The target is an ABM domain-containing protein from Roseobacteraceae.

Target sequence: MKDIVAKTEPITIVVQFQTKPGQQDHAKEVVNRILRDVLAEEGNVNVQMFQDPDDPTKFLFIETFVSKAAETAHTQTPHMQRFYQEIAEPLDGESTLAYWRPYGLFEGAGARTVDFDLPN

Starting binder, a nanobody numbered sequentially along its chain: EVQLVESGGGLVQAGGSLRLSCAASGFDVGFNEITWYRQAPGKEREWVAAIGYIRVLNYADSVKGRFTISRDNSKNTVYLQMNSLKPEDTAVYYCNVELVDEGGELVDYWGQGTQVTVSS

Predicted structure:
Amino acid sequence: MKDIVAKTEPITIVVQFQTKPGQQDHAKEVVNRILRDVLAEEGNVNVQMFQDPDDPTKFLFIETFVSKAAETAHTQTPHMQRFYQEIAEPLDGESTLAYWRPYGLFEGAGARTVDFDLPN
Amino acid sequence: EVQLVESGGGLVQAGGSLRLSCAASGFDVGFNEITWYRQAPGKEREWVAAIGYIRVLNYADSVKGRFTISRDNSKNTVYLQMNSLKPEDTAVYYCNVELVDEGGELVDYWGQGTQVTVSS
Repeated sequence: MKDIVAKTEPITIVVQFQTKPGQQDHAKEVVNRILRDVLAEEGNVNVQMFQDPDDPTKFLFIETFVSKAAETAHTQTPHMQRFYQEIAEPLDGESTLAYWRPYGLFEGAGARTVDFDLPN
Repeated sequence: EVQLVESGGGLVQAGGSLRLSCAASGFDVGFNEITWYRQAPGKEREWVAAIGYIRVLNYADSVKGRFTISRDNSKNTVYLQMNSLKPEDTAVYYCNVELVDEGGELVDYWGQGTQVTVSS
């Protein structure tokens, strides 16, 4: 991830983490406190958030940024630094983060029929 | 000013252990991805291990099970515990962080390196 092409092209991170038993709602609250600020970052393209349907403690986030610089700037924001401090309590064990090159990002016809409210 | 200072290198017999330190200033190790690299004479710099935010840990296949990366936020320091050392681990070890400067540029910061020599 160090060549000039990687630094200037869009990048996607795929993050998986798990919470302690019974802490999944706490973790969602921590995420909810920063989601509006994350979406407002100039370099944020989108955020997709998933919870395992069979194990509510398991989460998958997919986030796309306009560049590696944008992704790094994201981690340095005050709202993300608060998130890192607050998520430590509900978090269980190690997380995974992988970098992907977005190859395509499109909405299908059904997108207009599904809405997710931003938290207050 | 961003600085990284490696220490803890030395001469050790095969099968031995060393613990490297990467003392950071000018940024918080708890909120950034810190990476260890190594470079043997005549070879390209090789990625070894990384510790990221939200407890993300990654290792090169050649060191998995033998090396452990960790951090102590109170000392703003990242460690590389190297066990079961082999002559092939002989190299100068460097730590690295990528940050976005005030101009929005992605900048790599490197320490000076610490020599590890594993004798047979």

Every structure and binding outcome described here is a computational prediction, not a measurement.

The first candidate makes two swaps in the binder's CDR3, Leu99→Thr and Gly104→Val. Leu99 only brushes target Thr72 and Gln76, and Gly104 grazes target Ala69. Once these swaps are introduced, the nanobody is predicted to bind more weakly. Thr99 hydrogen-bonds to Gln76, but binder Val100 loses its backbone bond to that residue, and several other contacts shift. The loop may sit less favorably, though neither swap can be singled out. The starting design remains the baseline, which changes only when a candidate improves on it.

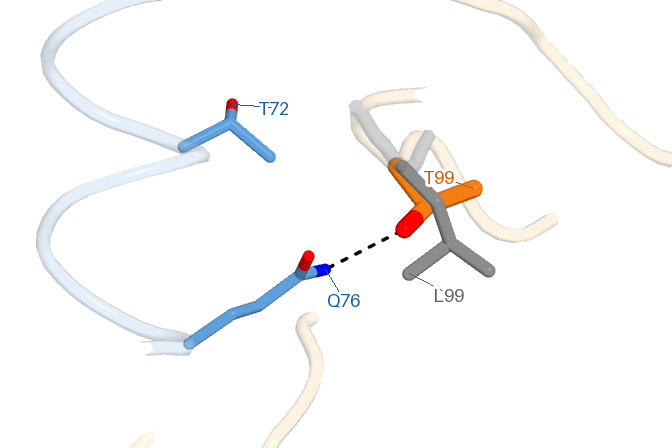
Leu99→Thr, with the old side chain in gray, the new one in orange, and target Thr72 and Gln76 in blue. Throughout, dashed lines are the polar contacts of just the one model drawn; the description keeps to bonds found in a majority of the models.

Val100→Gln changes a CDR3 residue that rests against the target's helical Ala69, Thr72 and Ala73 while its backbone bonds to Gln76. With this swap, predicted affinity falls sharply. No reliable bound arrangement emerges, so there are no new contacts to inspect. A longer, polar side chain probably fits poorly where compact valine meets these small residues.

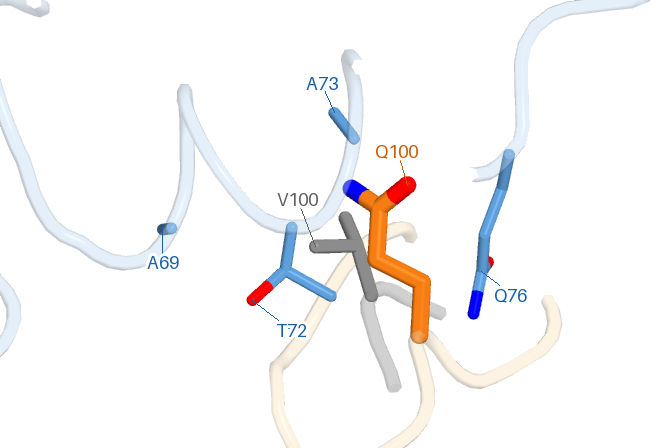
Val100→Gln beside target Ala69, Thr72, Ala73 and Gln76.

Asn32→His in CDR1 comes with Arg55→Asn in CDR2. Asn32 scarcely reaches target Gln76. Arg55 lies against target Leu91, hydrogen-bonds to the backbone of Ala88 and Leu91, and pairs backbone to backbone with Ser95. In the prediction, the pair seems binding-neutral. His32 now packs against Gln76, while Asn55 keeps only the Ser95 bond. A gain may offset a loss, or both may be minor.

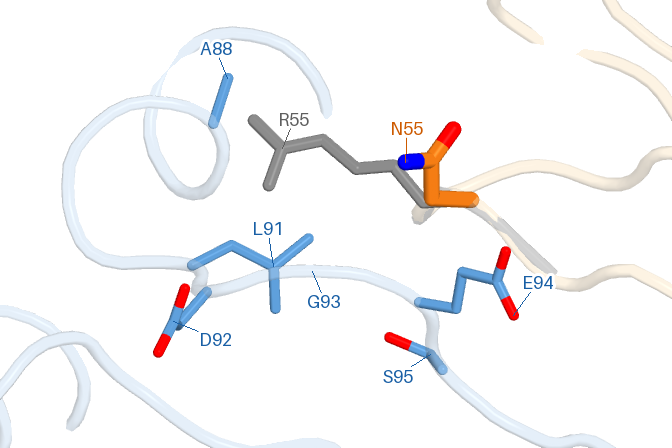
Arg55→Asn beside target Ala88 and the stretch from Leu91 to Ser95.

Glu33→Asp shortens a CDR1 residue that grazes target Tyr99, and Glu98→Trp replaces a CDR3 residue that forms salt bridges with target Lys2 and Lys68. For this variant, modelled binding deteriorates greatly. The binder cannot be placed with confidence. Exchanging the lysines' acidic partner for a bulky neutral ring is a plausible cause, although Asp33 may contribute.

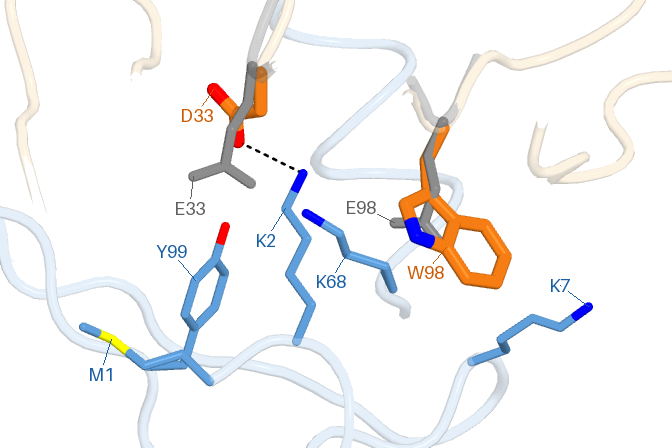
Glu98→Trp and Glu33→Asp with target Lys2, Lys7, Lys68 and Tyr99.

Now consider Tyr53→Ile with Asn58→Ser, both in CDR2. Tyr53 hydrogen-bonds to target Glu71 and contacts Thr75, Tyr84 and Leu97, whereas Asn58 just skims Leu97. The computed result is essentially no change from the baseline. Ile53 retains only the Tyr84 contact, and Ser58 grazes target Met1. The tyrosine's hydrogen bond and wider reach therefore appear dispensable.

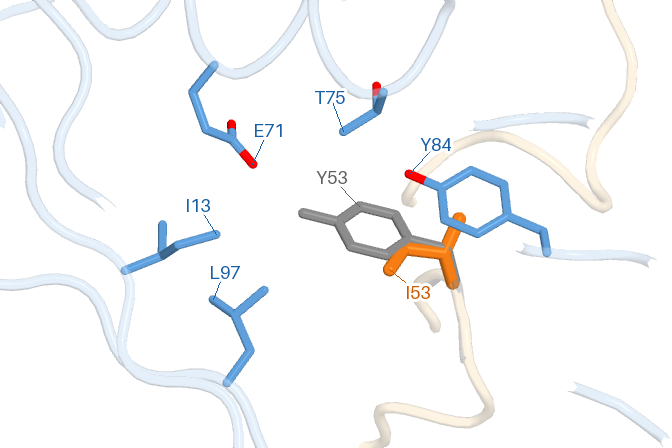
Tyr53→Ile among target Glu71, Thr75, Tyr84 and Leu97.

In CDR3, Val100→Ala is paired with Asp108→Glu. Val100 covers target Ala69, Thr72 and Ala73, and Asp108 forms salt bridges with target Lys2 and Lys7. Once both swaps are in place, the nanobody is expected to be a far weaker binder. No dependable complex is obtained. Alanine may leave the helix patch underfilled, and glutamate may put the same charge in a less useful place. Together with the glutamine result, this hints that position 100 needs something close to valine.

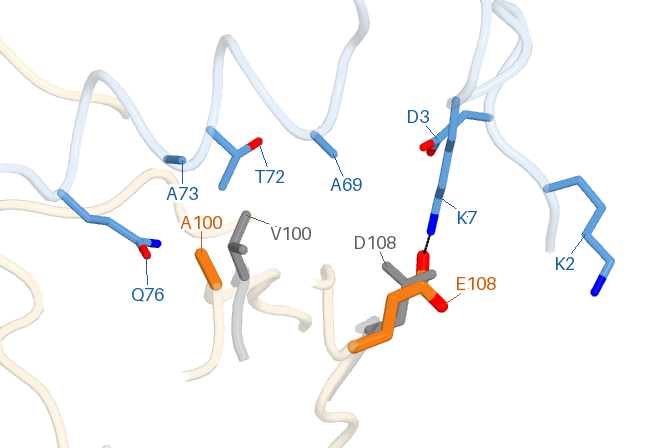
Val100→Ala and Asp108→Glu with target Lys2, Lys7, Ala69, Thr72 and Ala73.

Gly104→Asn alters the CDR3 glycine that lightly touches target Ala69. With this swap, predicted affinity stays about where it is. Asn104 makes the same marginal contact, which suggests that it has little to grip. Elsewhere, binder Leu57 gains a backbone bond to target Ser95, without evident benefit.

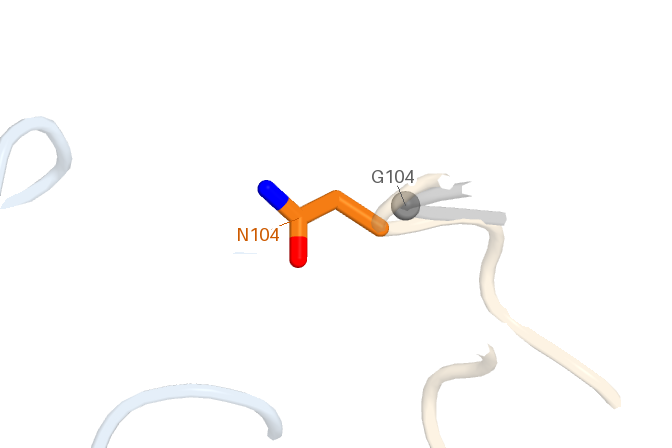
Gly104→Asn, with no target residue near enough to be drawn.

Ile54→Met changes a CDR2 residue that packs against target Tyr84 and Ser95 and bonds to Ser95 through its backbone. This swap seems to help modelled binding. Met54 keeps the bond and the Tyr84 contact, and also reaches target Phe17, Phe83 and Leu91. Its longer, unbranched side chain probably enters a hydrophobic pocket that isoleucine cannot fill. Although binder Asn96 loses a hydrogen bond to target Lys2, this candidate becomes the baseline.

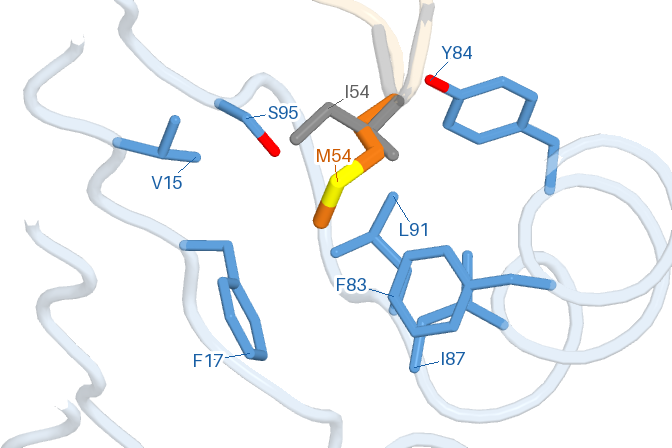
Ile54→Met among target Phe17, Phe83, Tyr84, Leu91 and Ser95.

Met54→Lys comes with Leu57→His, also in CDR2. Met54 occupies the pocket just described, and Leu57 leans on target Glu94. For this variant, predicted binding deteriorates severely, and no trustworthy placement is found. Lysine resembles methionine in length and flexibility, but burying its charge among aromatic rings and leucine is likely to be costly. The effect of His57 cannot be separated out.

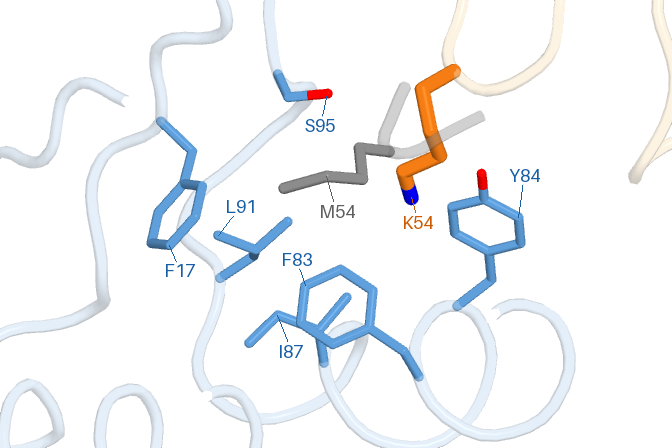
Met54→Lys among target Phe17, Phe83, Tyr84, Ile87 and Leu91.

In CDR1, Gly30→Phe is combined with Asn32→His. Gly30 has no consistent contact with the target, and Asn32 only brushes target Gln76. The computed result is an improvement on the baseline, and both swaps are kept alongside Met54. Phe30 settles against target Tyr84 and Gln85, and His32 against Gln76. The two rings probably cover helical surface that the smaller residues leave exposed, though neither is tested alone.

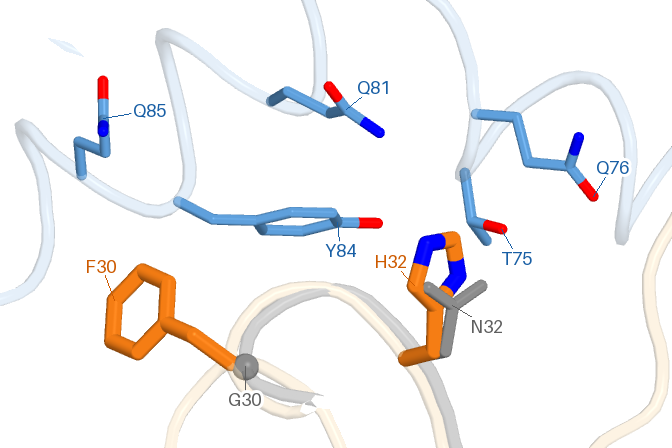
Gly30→Phe and Asn32→His with target Gln76, Gln81, Tyr84 and Gln85.

Back in CDR2, Tyr53→Pro accompanies Leu57→Ile. Tyr53 bonds to target Glu71 and touches Thr75, Tyr84 and Leu97, while Leu57 contacts target Glu94. Once these swaps are introduced, the nanobody is predicted to bind more tightly, and both enter the baseline. Pro53 touches only Tyr84, and Ile57 stays on Glu94, so the contacts do not explain the gain. Proline and the β-branched isoleucine both restrict the backbone, and might hold the loop in a favorable shape.

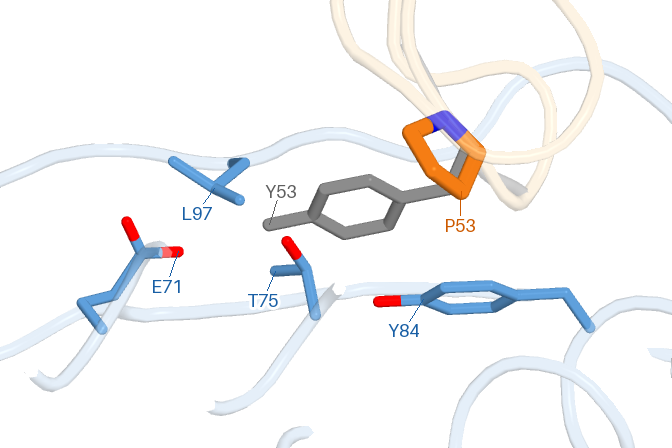
Tyr53→Pro beside target Glu71, Thr75, Tyr84 and Leu97.

His32→Asp and Met54→Thr replace the ring lying on target Gln76 and the side chain reaching target Phe17 and Phe83. With these swaps, expected affinity drops steeply. Asp32 only skims target Thr75 and Gln76. Thr54 contacts target Tyr84, Ile87 and Leu91 but misses both phenylalanines. Lost packing at either site could be responsible, and new bonds from binder Ile57 and Asn58 to the target backbone apparently do not compensate.

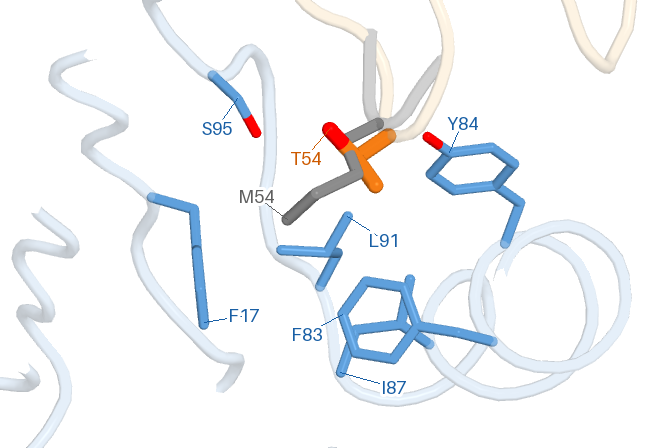
Met54→Thr among target Phe17, Phe83, Tyr84, Ile87 and Leu91.

Val56→Ile enlarges a CDR2 residue lying along the target strand at Ser95, Thr96 and Leu97. The swap appears neutral for predicted binding. Ile56 contacts Ser95 and Leu97 but not Thr96, and binder Trp47 picks up target Met1. The extra carbon seems to add little where valine already fits.

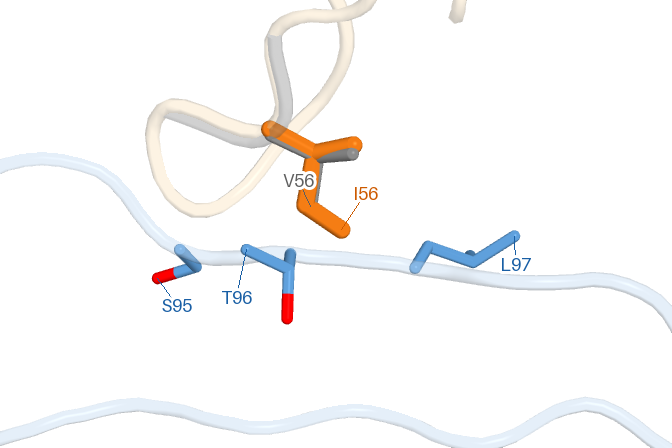
Val56→Ile against target Ser95, Thr96 and Leu97.

Asn58→Gln lengthens a CDR2 side chain that hardly reaches target Leu97. For this variant, modelled binding persists roughly unchanged. Gln58 does form a hydrogen bond to the Leu97 backbone. Such a bond replaces bonds to water and constrains a flexible side chain, which may leave little net gain.

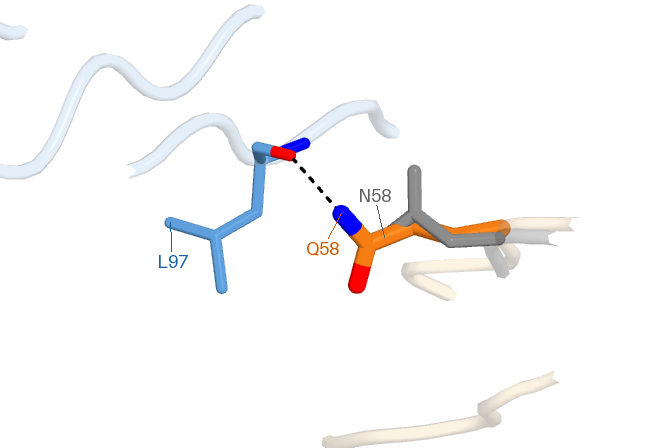
Asn58→Gln beside target Leu97.

Another candidate joins Phe31→Tyr to Asn58→Gln. Phe31, in CDR1, rests on target Gln81, Tyr84 and Gln85, while Asn58 grazes target Leu97. The prediction shows no real change from the baseline. Tyr31 preserves the ring's packing and hydrogen-bonds to Gln85, and Gln58 again bonds to Leu97. Competition with water may blunt both additions.

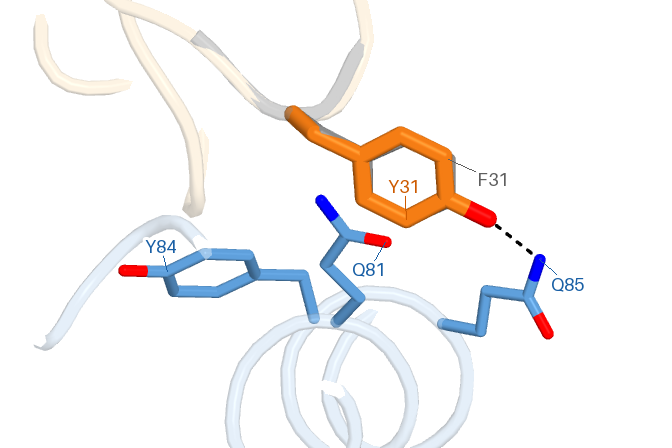
Phe31→Tyr against target Gln81, Tyr84 and Gln85.

Phe31→Tyr is also made alone, changing only the ring on target Gln81, Tyr84 and Gln85. Once it is introduced, the binder is predicted to be neither appreciably tighter nor weaker. The same packing and Gln85 bond appear, suggesting that the shared aromatic ring does the work and the hydroxyl adds little.

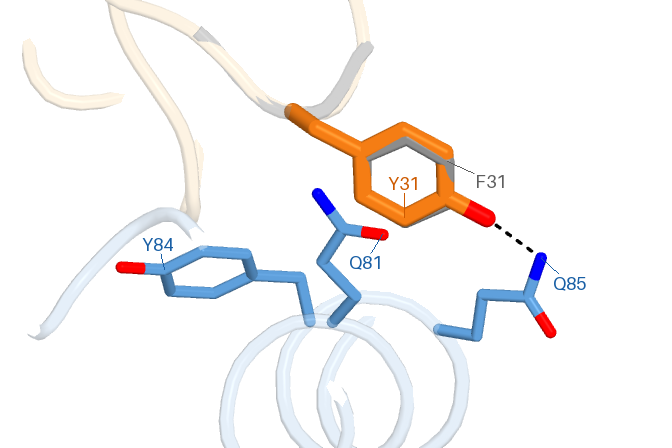
Phe31→Tyr as a single swap, with target Gln81, Tyr84 and Gln85.

Arg55→Gly is combined with Val56→Ile. In the current baseline, Arg55 packs against target Leu91, bonds to the backbone of Leu91 and Gly93, and pairs with the Ser95 backbone. Val56 lies along target Ser95 to Leu97. With these swaps, predicted affinity decreases greatly. Gly55 only brushes target Glu94 and Ser95, and binder Ile57 loses Glu94, although Ile56 keeps the strand contacts. Since Val56→Ile alone is neutral, glycine is the likely cause. The earlier Asn55 candidate gives up arginine's side-chain contacts but keeps the backbone pairing, so the trouble here may be a loop too flexible to hold that pairing.

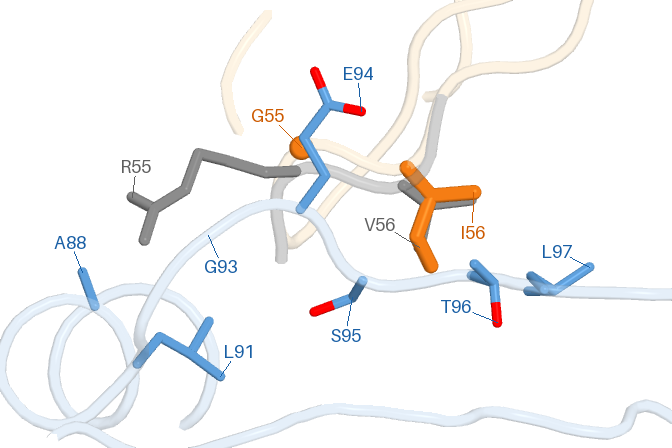
Val56→Ile and Arg55→Gly with target Leu91 and the stretch from Gly93 to Leu97.

The best design carries Gly30→Phe, Asn32→His, Tyr53→Pro, Ile54→Met and Leu57→Ile. It is predicted to bind far better than the starting nanobody, and its interface is modelled with confidence.

Final sequence: EVQLVESGGGLVQAGGSLRLSCAASGFDVFFHEITWYRQAPGKEREWVAAIGPMRVINYADSVKGRFTISRDNSKNTVYLQMNSLKPEDTAVYYCNVELVDEGGELVDYWGQGTQVTVSS

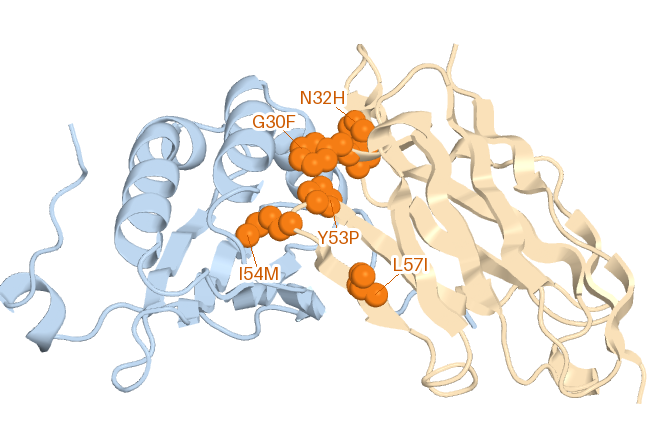
The whole final complex, with the target in pale blue, the binder in pale orange, and side chains that differ from the start as orange spheres.

Against this target, the predictions favor a long, flexible, nonpolar side chain at binder position 54, where methionine reaches target Phe17, Phe83, Tyr84 and Leu91. Around it, they favor a CDR2 that holds its backbone bonds to target Ser95, with arginine at 55, a branched hydrophobic residue at 56, and the combination of Pro53 and Ile57. In CDR1, rings at 30, 31 and 32 suit the target's helical surface at Gln76, Gln81, Tyr84 and Gln85. In CDR3, the favored design keeps compact Val100 and nonpolar Leu106 against target Ala69 and Thr72, with acidic Glu98 meeting target Lys7 and Lys68, and Asp108 meeting Lys7.

The predictions argue against glutamine at binder position 100 and glycine at 55. With less certainty, because the swaps come in pairs, they also disfavor a charged or short polar residue at 54, a bulky neutral one at 98, and alanine at 100. Extra hydrogen bonds from positions 31 and 58 bring no predicted benefit, so filling the hydrophobic pocket and covering the helices while preserving the backbone pairing appears to be the more productive approach.